The starting design was a 77-residue minibinder that lay against a largely strand-built surface of a DUF2147 domain-containing protein from Sphingomonadales, using mainly its second and fourth helices. Every structure and outcome described here was computed, and none was measured.

Starting binder: NVERVKEKLAEVASSTGEKILFSIMIQADEIKKLSKDEKKEVINFARKLIKEVTNEDVYAELERFLSYVKALLKSNQ

Target: MRKRFVLAAMGALMLPGAAQSQSFFSCKGNDGRFWGLHRVDGSSIQLWNPGKGWSQNLCAERECQITAEQIEMRWNTRSEGQYAYTDTRHHFSVNRRSGTGSLSYISDQWGYDGRPYTPNGWDPHSEGTTPGTCEKYADPEGGPPKF

A model of the two together, with the target as the first chain:
């Protein structure tokens, strides 16, 4: 294998466009609630945690769809208590052109016998959808160091 | 009393664990005993807490609570 060919192939693999594909967006519900500062990088989405930095790729645990026009994330959580547990299905959606988005949940409470948990007529089912907006945001770390 | 309910709401709203502590949530009987004005006060307090909540599971639980108290007000309980 020629040294020139190997160097050219390695040089081609170091395309600057990959570093510039990263973008940041900050989301807020119309109710004023902060939905988070996100970083999207091709097929990866991360959440900013002040004092801790960027999360792991959310799409490792969430069902993600990332296109030029749309970002969608779906995930499920379980919260366990002494007498019951809660299963919640989440859906985040944003149009990347308009910045219009929504955040929704469908939540159900269960006894450990697998029946709906309804202490004193409390509704074990809850759901809601909040419209919101996302905007392009600056890198919270201020970009790469100059030196 | 209404202050006890507000204390429990603040405890739920400050939860950061994956475990929602249903055993510390307000008992339905405590809510039913509140006056109409006290139920409205609790609703307004919970709405203020929700604005600061970043955990989506805590948010869902506070919304479930709000839906319950609003239903009680509508039924005059």
């Amino acid at each position: 294998m020629r040294k020139r060919f190997v160097l050219a192939a390695m040089g081609a693999l170091m395309l600057p466009g990959a570093a510039q594909s990263q973008s940041f967006f900050s989301c807020k519900g119309n109710d004023g609630r902060f939905w988070g500062l996100h970083r999207v990088d091709g097929s990866s989405i991360q959440l900013w945690n002040p004092g801790k930095g960027w999360s792991q790729n959310l799409c490792a645990e969430r069902e993600c769809q990332i296109t030029a026009e749309q970002i969608e994330m779906r995930w499920n959580t379980r919260s366990e208590g002494q007498y019951a547990y809660t299963d919640t299905r989440h859906h985040f959606s944003v149009n990347r052109r308009s910045g219009t988005g929504s955040l929704s949940y469908i939540s159900d409470q269960w006894g450990y016998d697998g029946r709906p948990y309804t202490p004193n007529g409390w509704d074990p089912h809850s759901e809601g959808t909040t419209p919101g907006t996302c905007e392009k945001y600056a890198d919270p770390e201020g970009g790469p160091p100059k030196f | 009393n209404v202050e006890r309910v507000k204390e429990k709401l603040a405890e739920v709203a400050s939860s950061t664990g994956e475990k929602i502590l249903f055993s510390i949530m307000i008992q339905a009987d405590e809510i039913k005993k509140l006056s109409k004005d006290e139920k409205k006060e609790v609703i307004n307090f919970a709405r203020k807490l929700i604005k600061e909540v970043t955990n989506e599971d805590v948010y869902a639980e506070l919304e479930r609570f709000l839906s319950y108290v609003k239903a009680l007000l509508k039924s005059n309980q």

From helix 4, binder E56, D57, E61 and R64 made polar contacts with the target's strands and with its loop residue R33. Binder F65 and Y68, joined by M25 of helix 2, gathered around W122 in another target loop, while binder F22 rested on target A84, Y85, T86 and Q109. Each mutant was made from, and compared with, the best design so far, called the working design.

The replacement R64F, in helix 4, gave a far lower predicted affinity. The arginine had hydrogen-bonded to target S107 and the backbone of target P124. Phenylalanine lay against the same patch but could form neither bond, and binder A60 lost touch with target Y105. Filling the space was apparently not enough.

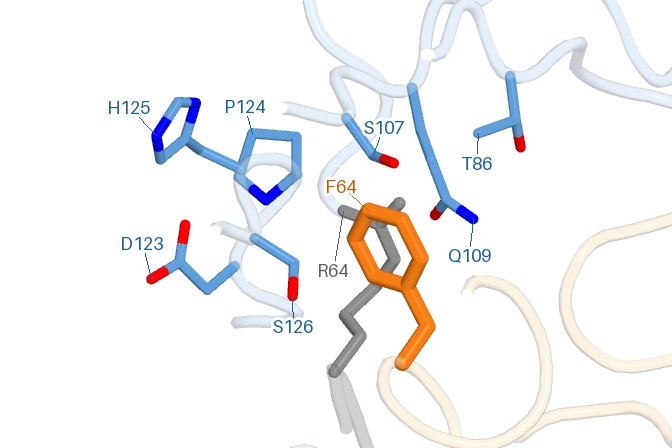
R64F is shown near target S107, Q109 and P124, with the old side chain in gray, the new one in orange and target residues in blue. These views use one predicted model apiece and draw its polar contacts as dashes; only those that persist from model to model count as bonds in the text.

A mutant combining K19N and R64S ranked far worse. It could not be placed reliably on the target. Binder K19, in a loop, had made no lasting contact, whereas serine is probably too short to reach the partners of R64. The shortened side chain was the likelier cause, although the two replacements were not separated.

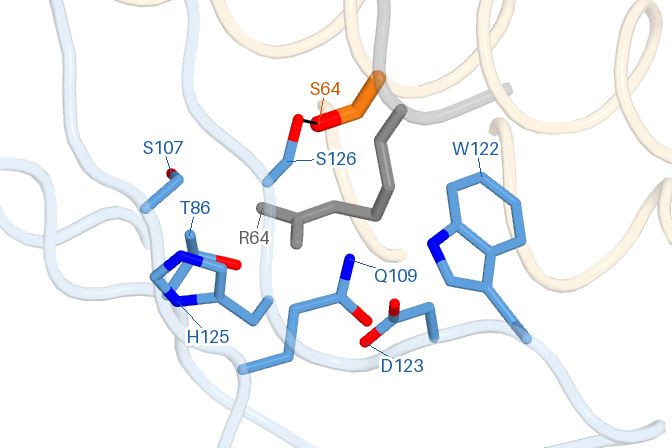
R64S is shown with target S107, Q109, W122 and S126.

R64M was computed to be strongly unfavorable. No dependable binding mode emerged. Methionine is long and flexible like arginine but lacks its charged, hydrogen-bonding tip, which suggested that this tip was what the site required.

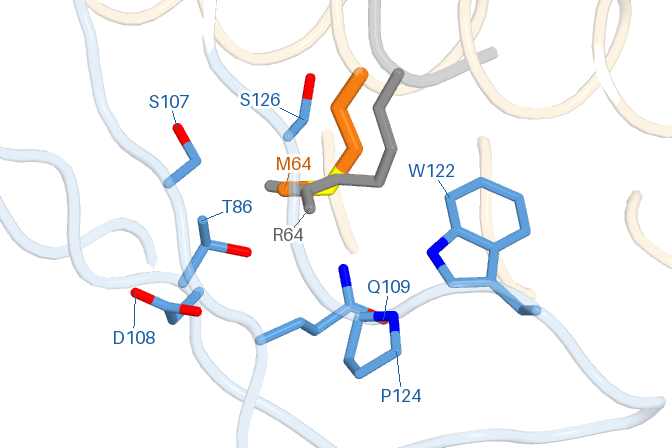
R64M is shown among target S107, Q109, P124 and S126.

With E61R, also in helix 4, predicted affinity was far lower. The glutamate had hydrogen-bonded to target Q109, and the mutant's position on the target was uncertain. A longer side chain of opposite charge may have been hard to accommodate so near binder R64.

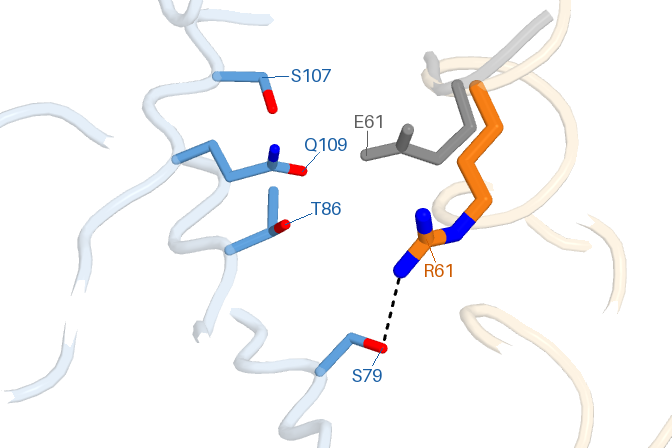
E61R is shown beside target T86 and Q109.

The F65H mutant ranked far worse. Phenylalanine had leaned on the indole ring of target W122, and with histidine no trustworthy arrangement was found. The smaller, more polar ring was presumably a poorer partner for this hydrophobic patch.

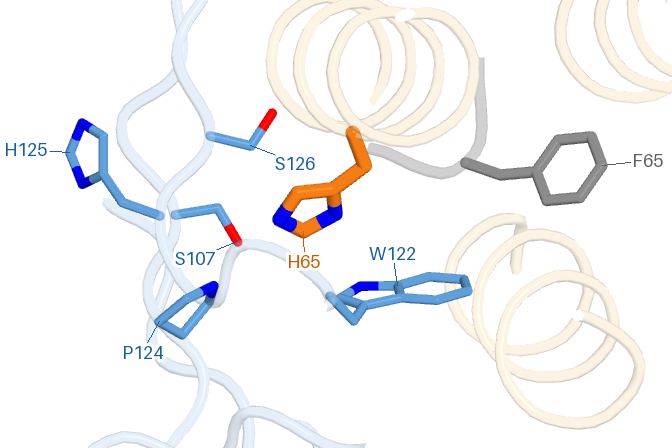
F65H is shown near target W122 and P124, with the mutant laid onto the earlier design's pose.

E56L, early in helix 4, was computed to be highly unfavorable. The glutamate had formed a salt bridge with target R33 and touched target L103. Leucine nestled against target W75, H90 and L103, but the bridge was gone, as was the backbone hydrogen bond from binder V53 to target R33. The added nonpolar contact evidently did not compensate.

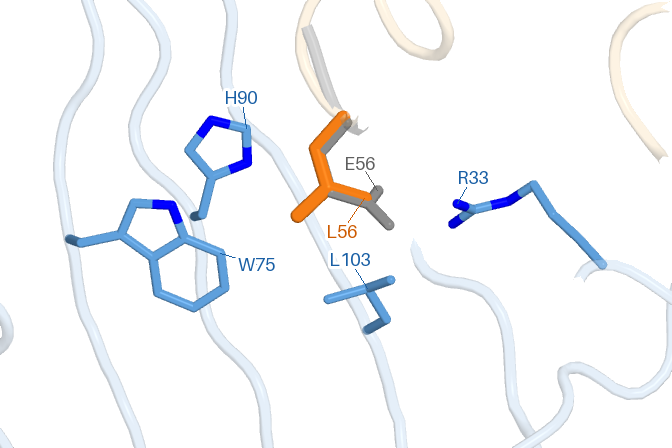
E56L is shown with target R33, W75, H90 and L103.

Together, E18R and E56F gave a much lower predicted affinity. Binder E18, in a loop, had only grazed target S79, and the mutant had no well-defined placement. Removal of the salt bridge to target R33 was again a plausible cause, though a contribution from E18R could not be excluded.

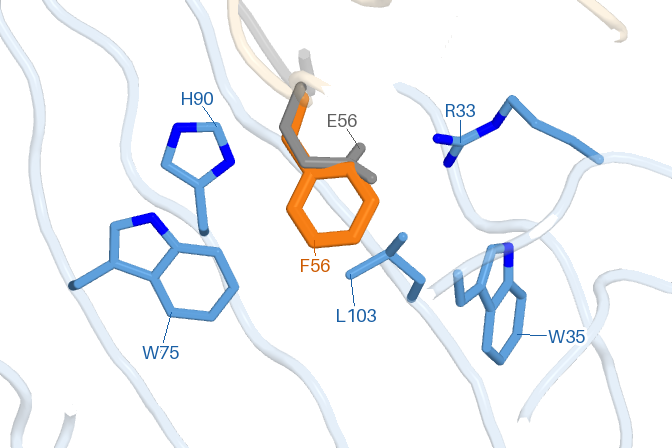
E56F is shown near target R33, W75, H90 and L103.

M25F, in helix 2, was computed to be favorable. Methionine had touched target W122, and phenylalanine kept that contact while also reaching target Y117. Binder Y68 gained a hydrogen bond to the backbone of target N120. A larger, flat ring probably fitted this aromatic corner more fully. The mutant became the working design.

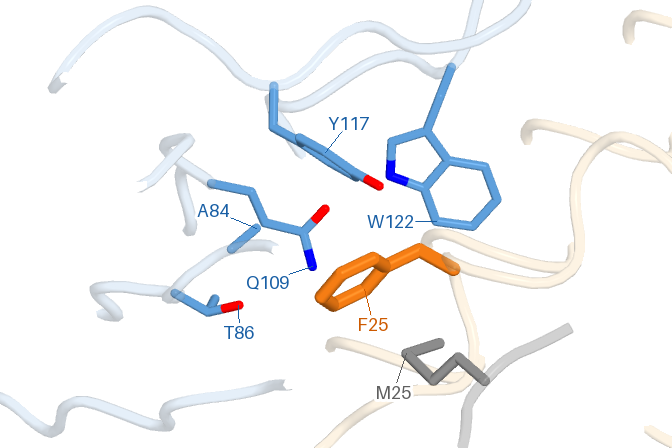
M25F is shown with target Y117 and W122, with the old binder laid onto the new pose.

Predicted affinity was higher with F22D, in the same helix. In the working design, F22 had come to rest on target S79. Aspartate instead met the target loop at G81 and Q82 and hydrogen-bonded to the Q82 backbone. Binder I20 lost its backbone bond to target S79, but binder L21 gained contact with target G81 and Y85, and binder I24 with target W122. A small hydrogen-bond acceptor may have suited the exposed loop backbone and let the helix settle differently. F22D was carried forward.

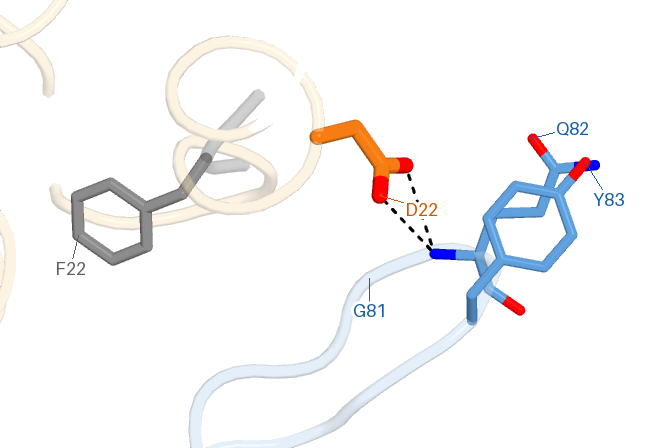
F22D is shown beside target G81, Q82 and Y83, with the old binder laid onto the new pose.

D57R, in helix 4, ranked worse. The short aspartate had hydrogen-bonded to target T77 and H90. Arginine reached instead toward target R78 and S79, bonding to the R78 backbone, while binder E61 lost its bond to target Q109. Binder E56 also shifted from target L103 to W75. The new bond seemed a poor exchange for the original polar network.

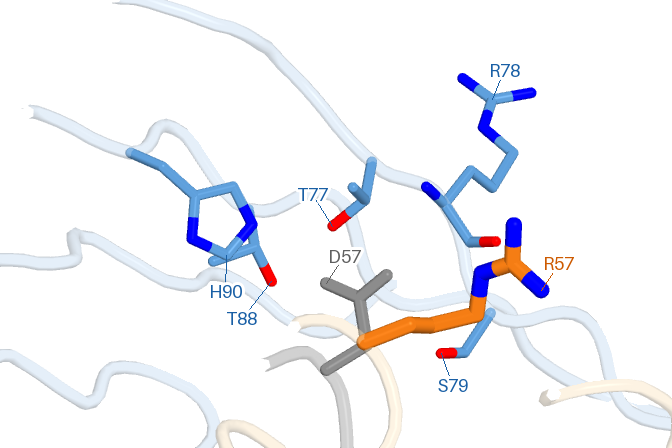
D57R is shown with target T77, R78, S79 and H90.

The pair K32T and E61Q was computed to be unfavorable. Binder K32, in helix 2, had hydrogen-bonded to target N120, whereas threonine made no persistent contact. Binder E61 had by then been bonded to both target T86 and Q109, and glutamine kept only the Q109 bond. Binder L21 picked up contact with target T86. Either lost bond could have contributed to the decline.

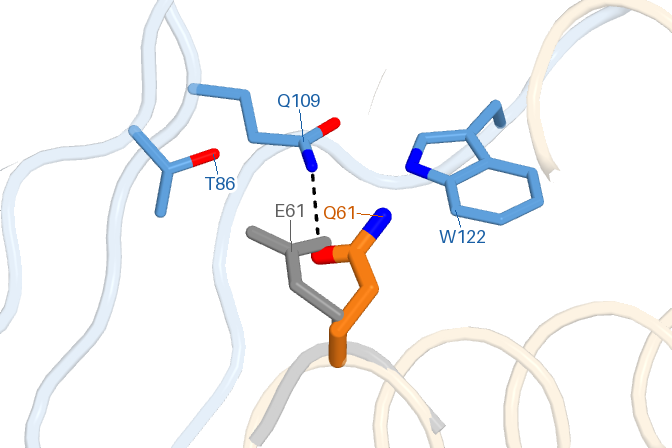
E61Q is shown near target T86, Q109 and W122.

Combining D57F with R64L produced a mutant that ranked far worse. Its placement on the target was unresolved. Neither nonpolar side chain could make the hydrogen bonds of its predecessor, to target T77 and H90 or to target S107 and P124. This agreed with the earlier results at both positions, without showing which loss mattered more.

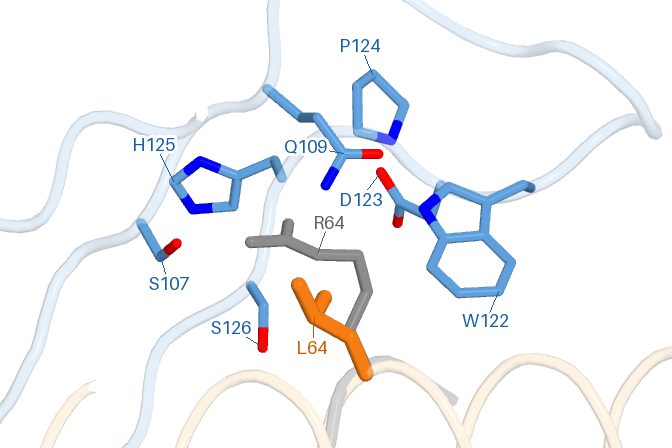
R64L is shown near target S107, W122 and P124, with the mutant laid onto the earlier design's pose.

For L21Q, in helix 2, predicted affinity was lower. Leucine had fitted against target E80, G81 and Y85, and glutamine traded this for a hydrogen bond to target T86. Binder E61 no longer lay against that threonine, and binder K32 lost its bond to target N120. Nonpolar contact seemed to serve this position better than an extra polar group.

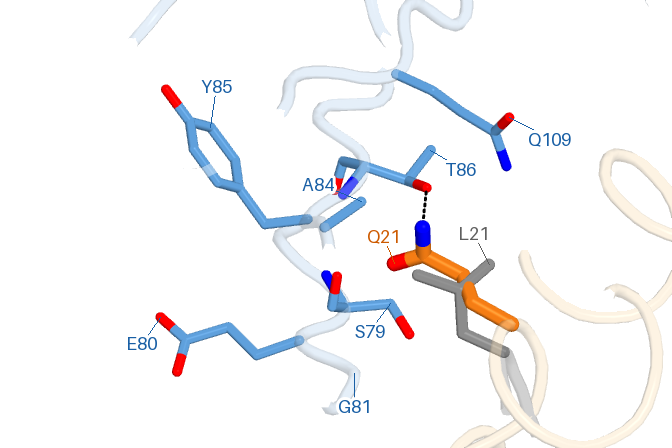
L21Q is shown with target E80, G81, Y85 and T86.

E56M ranked far below the working design. Methionine spread over target H90, L103 and Y105 but could not pair with the charge of target R33, and binder Y68 lost contact with target N120. As with leucine, the missing salt bridge was the simplest explanation.

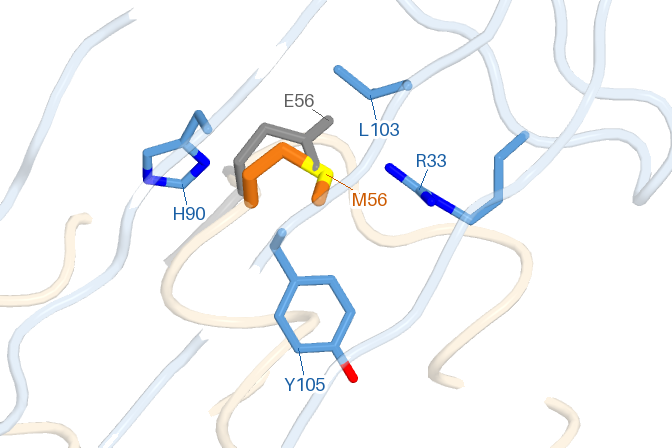
E56M is shown among target R33, H90, L103 and Y105.

The double replacement E61F and R64Q was computed to be very unfavorable. Phenylalanine gave up the glutamate's bonds to target T86 and Q109 and found no stable partner. Glutamine stayed near target W122 and S126, but bonded to the backbone of target D123 in place of S107 and P124. In helix 2, binder D22 lost its close fit against target Q82, and binder F25 came away from target Q109 and W122. The disturbance thus spanned both helices and could not be assigned to either replacement alone.

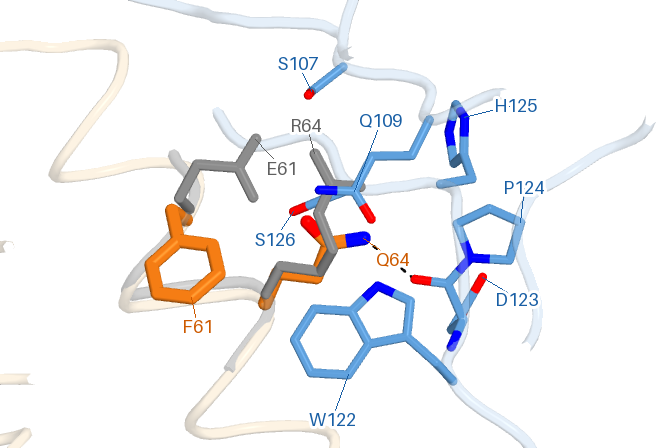
R64Q and E61F are shown near target S107, Q109, W122 and D123.

A60V with S67K, both in helix 4, ranked better. Valine kept the alanine's contact with target Y105 and added target T88. Serine had made no consistent contact, whereas lysine hydrogen-bonded to target S126 and the backbone of target E127. Binder E56 lost contact with target L103. Fuller packing and a longer polar reach may both have helped, but neither was tested alone. Both replacements were kept.

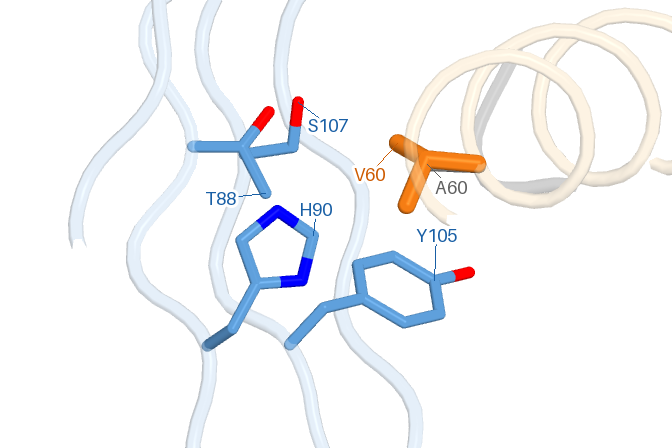
A60V is shown with target T88, H90, Y105 and S107.

This mutant was the best design overall. It carried F22D, M25F, A60V and S67K, ranked far better than the starting design, and had a confidently predicted interface.

Final binder: NVERVKEKLAEVASSTGEKILDSIFIQADEIKKLSKDEKKEVINFARKLIKEVTNEDVYVELERFLKYVKALLKSNQ

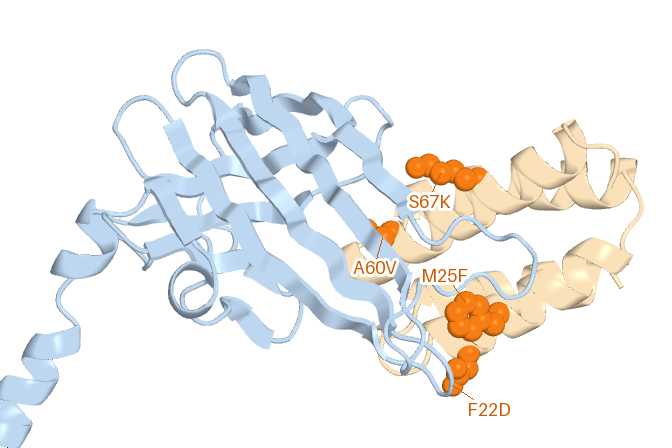
The final complex is shown with the target in pale blue, the binder in pale orange and the side chains that differ from the start as orange spheres.

Against this target, the predictions favored a helix 4 with well-matched polar side chains: glutamate at binder position 56 for target R33, aspartate at 57 for target T77 and H90, glutamate at 61 for target T86 and Q109, and arginine at 64 for target S107 and the P124 backbone. They also favored phenylalanines at binder positions 25 and 65 around target W122, leucine at 21 against target Y85, and aspartate at 22 beside the backbone of target Q82. Valine at binder position 60 and lysine at 67 were supported only as a pair, and lysine at 32 was retained without a separate test. The changes to avoid, by these predictions, were nonpolar side chains at binder positions 56 and 64, even where they made new contacts, arginine in place of the acids at 57 and 61, and more polar residues at 21 and 65.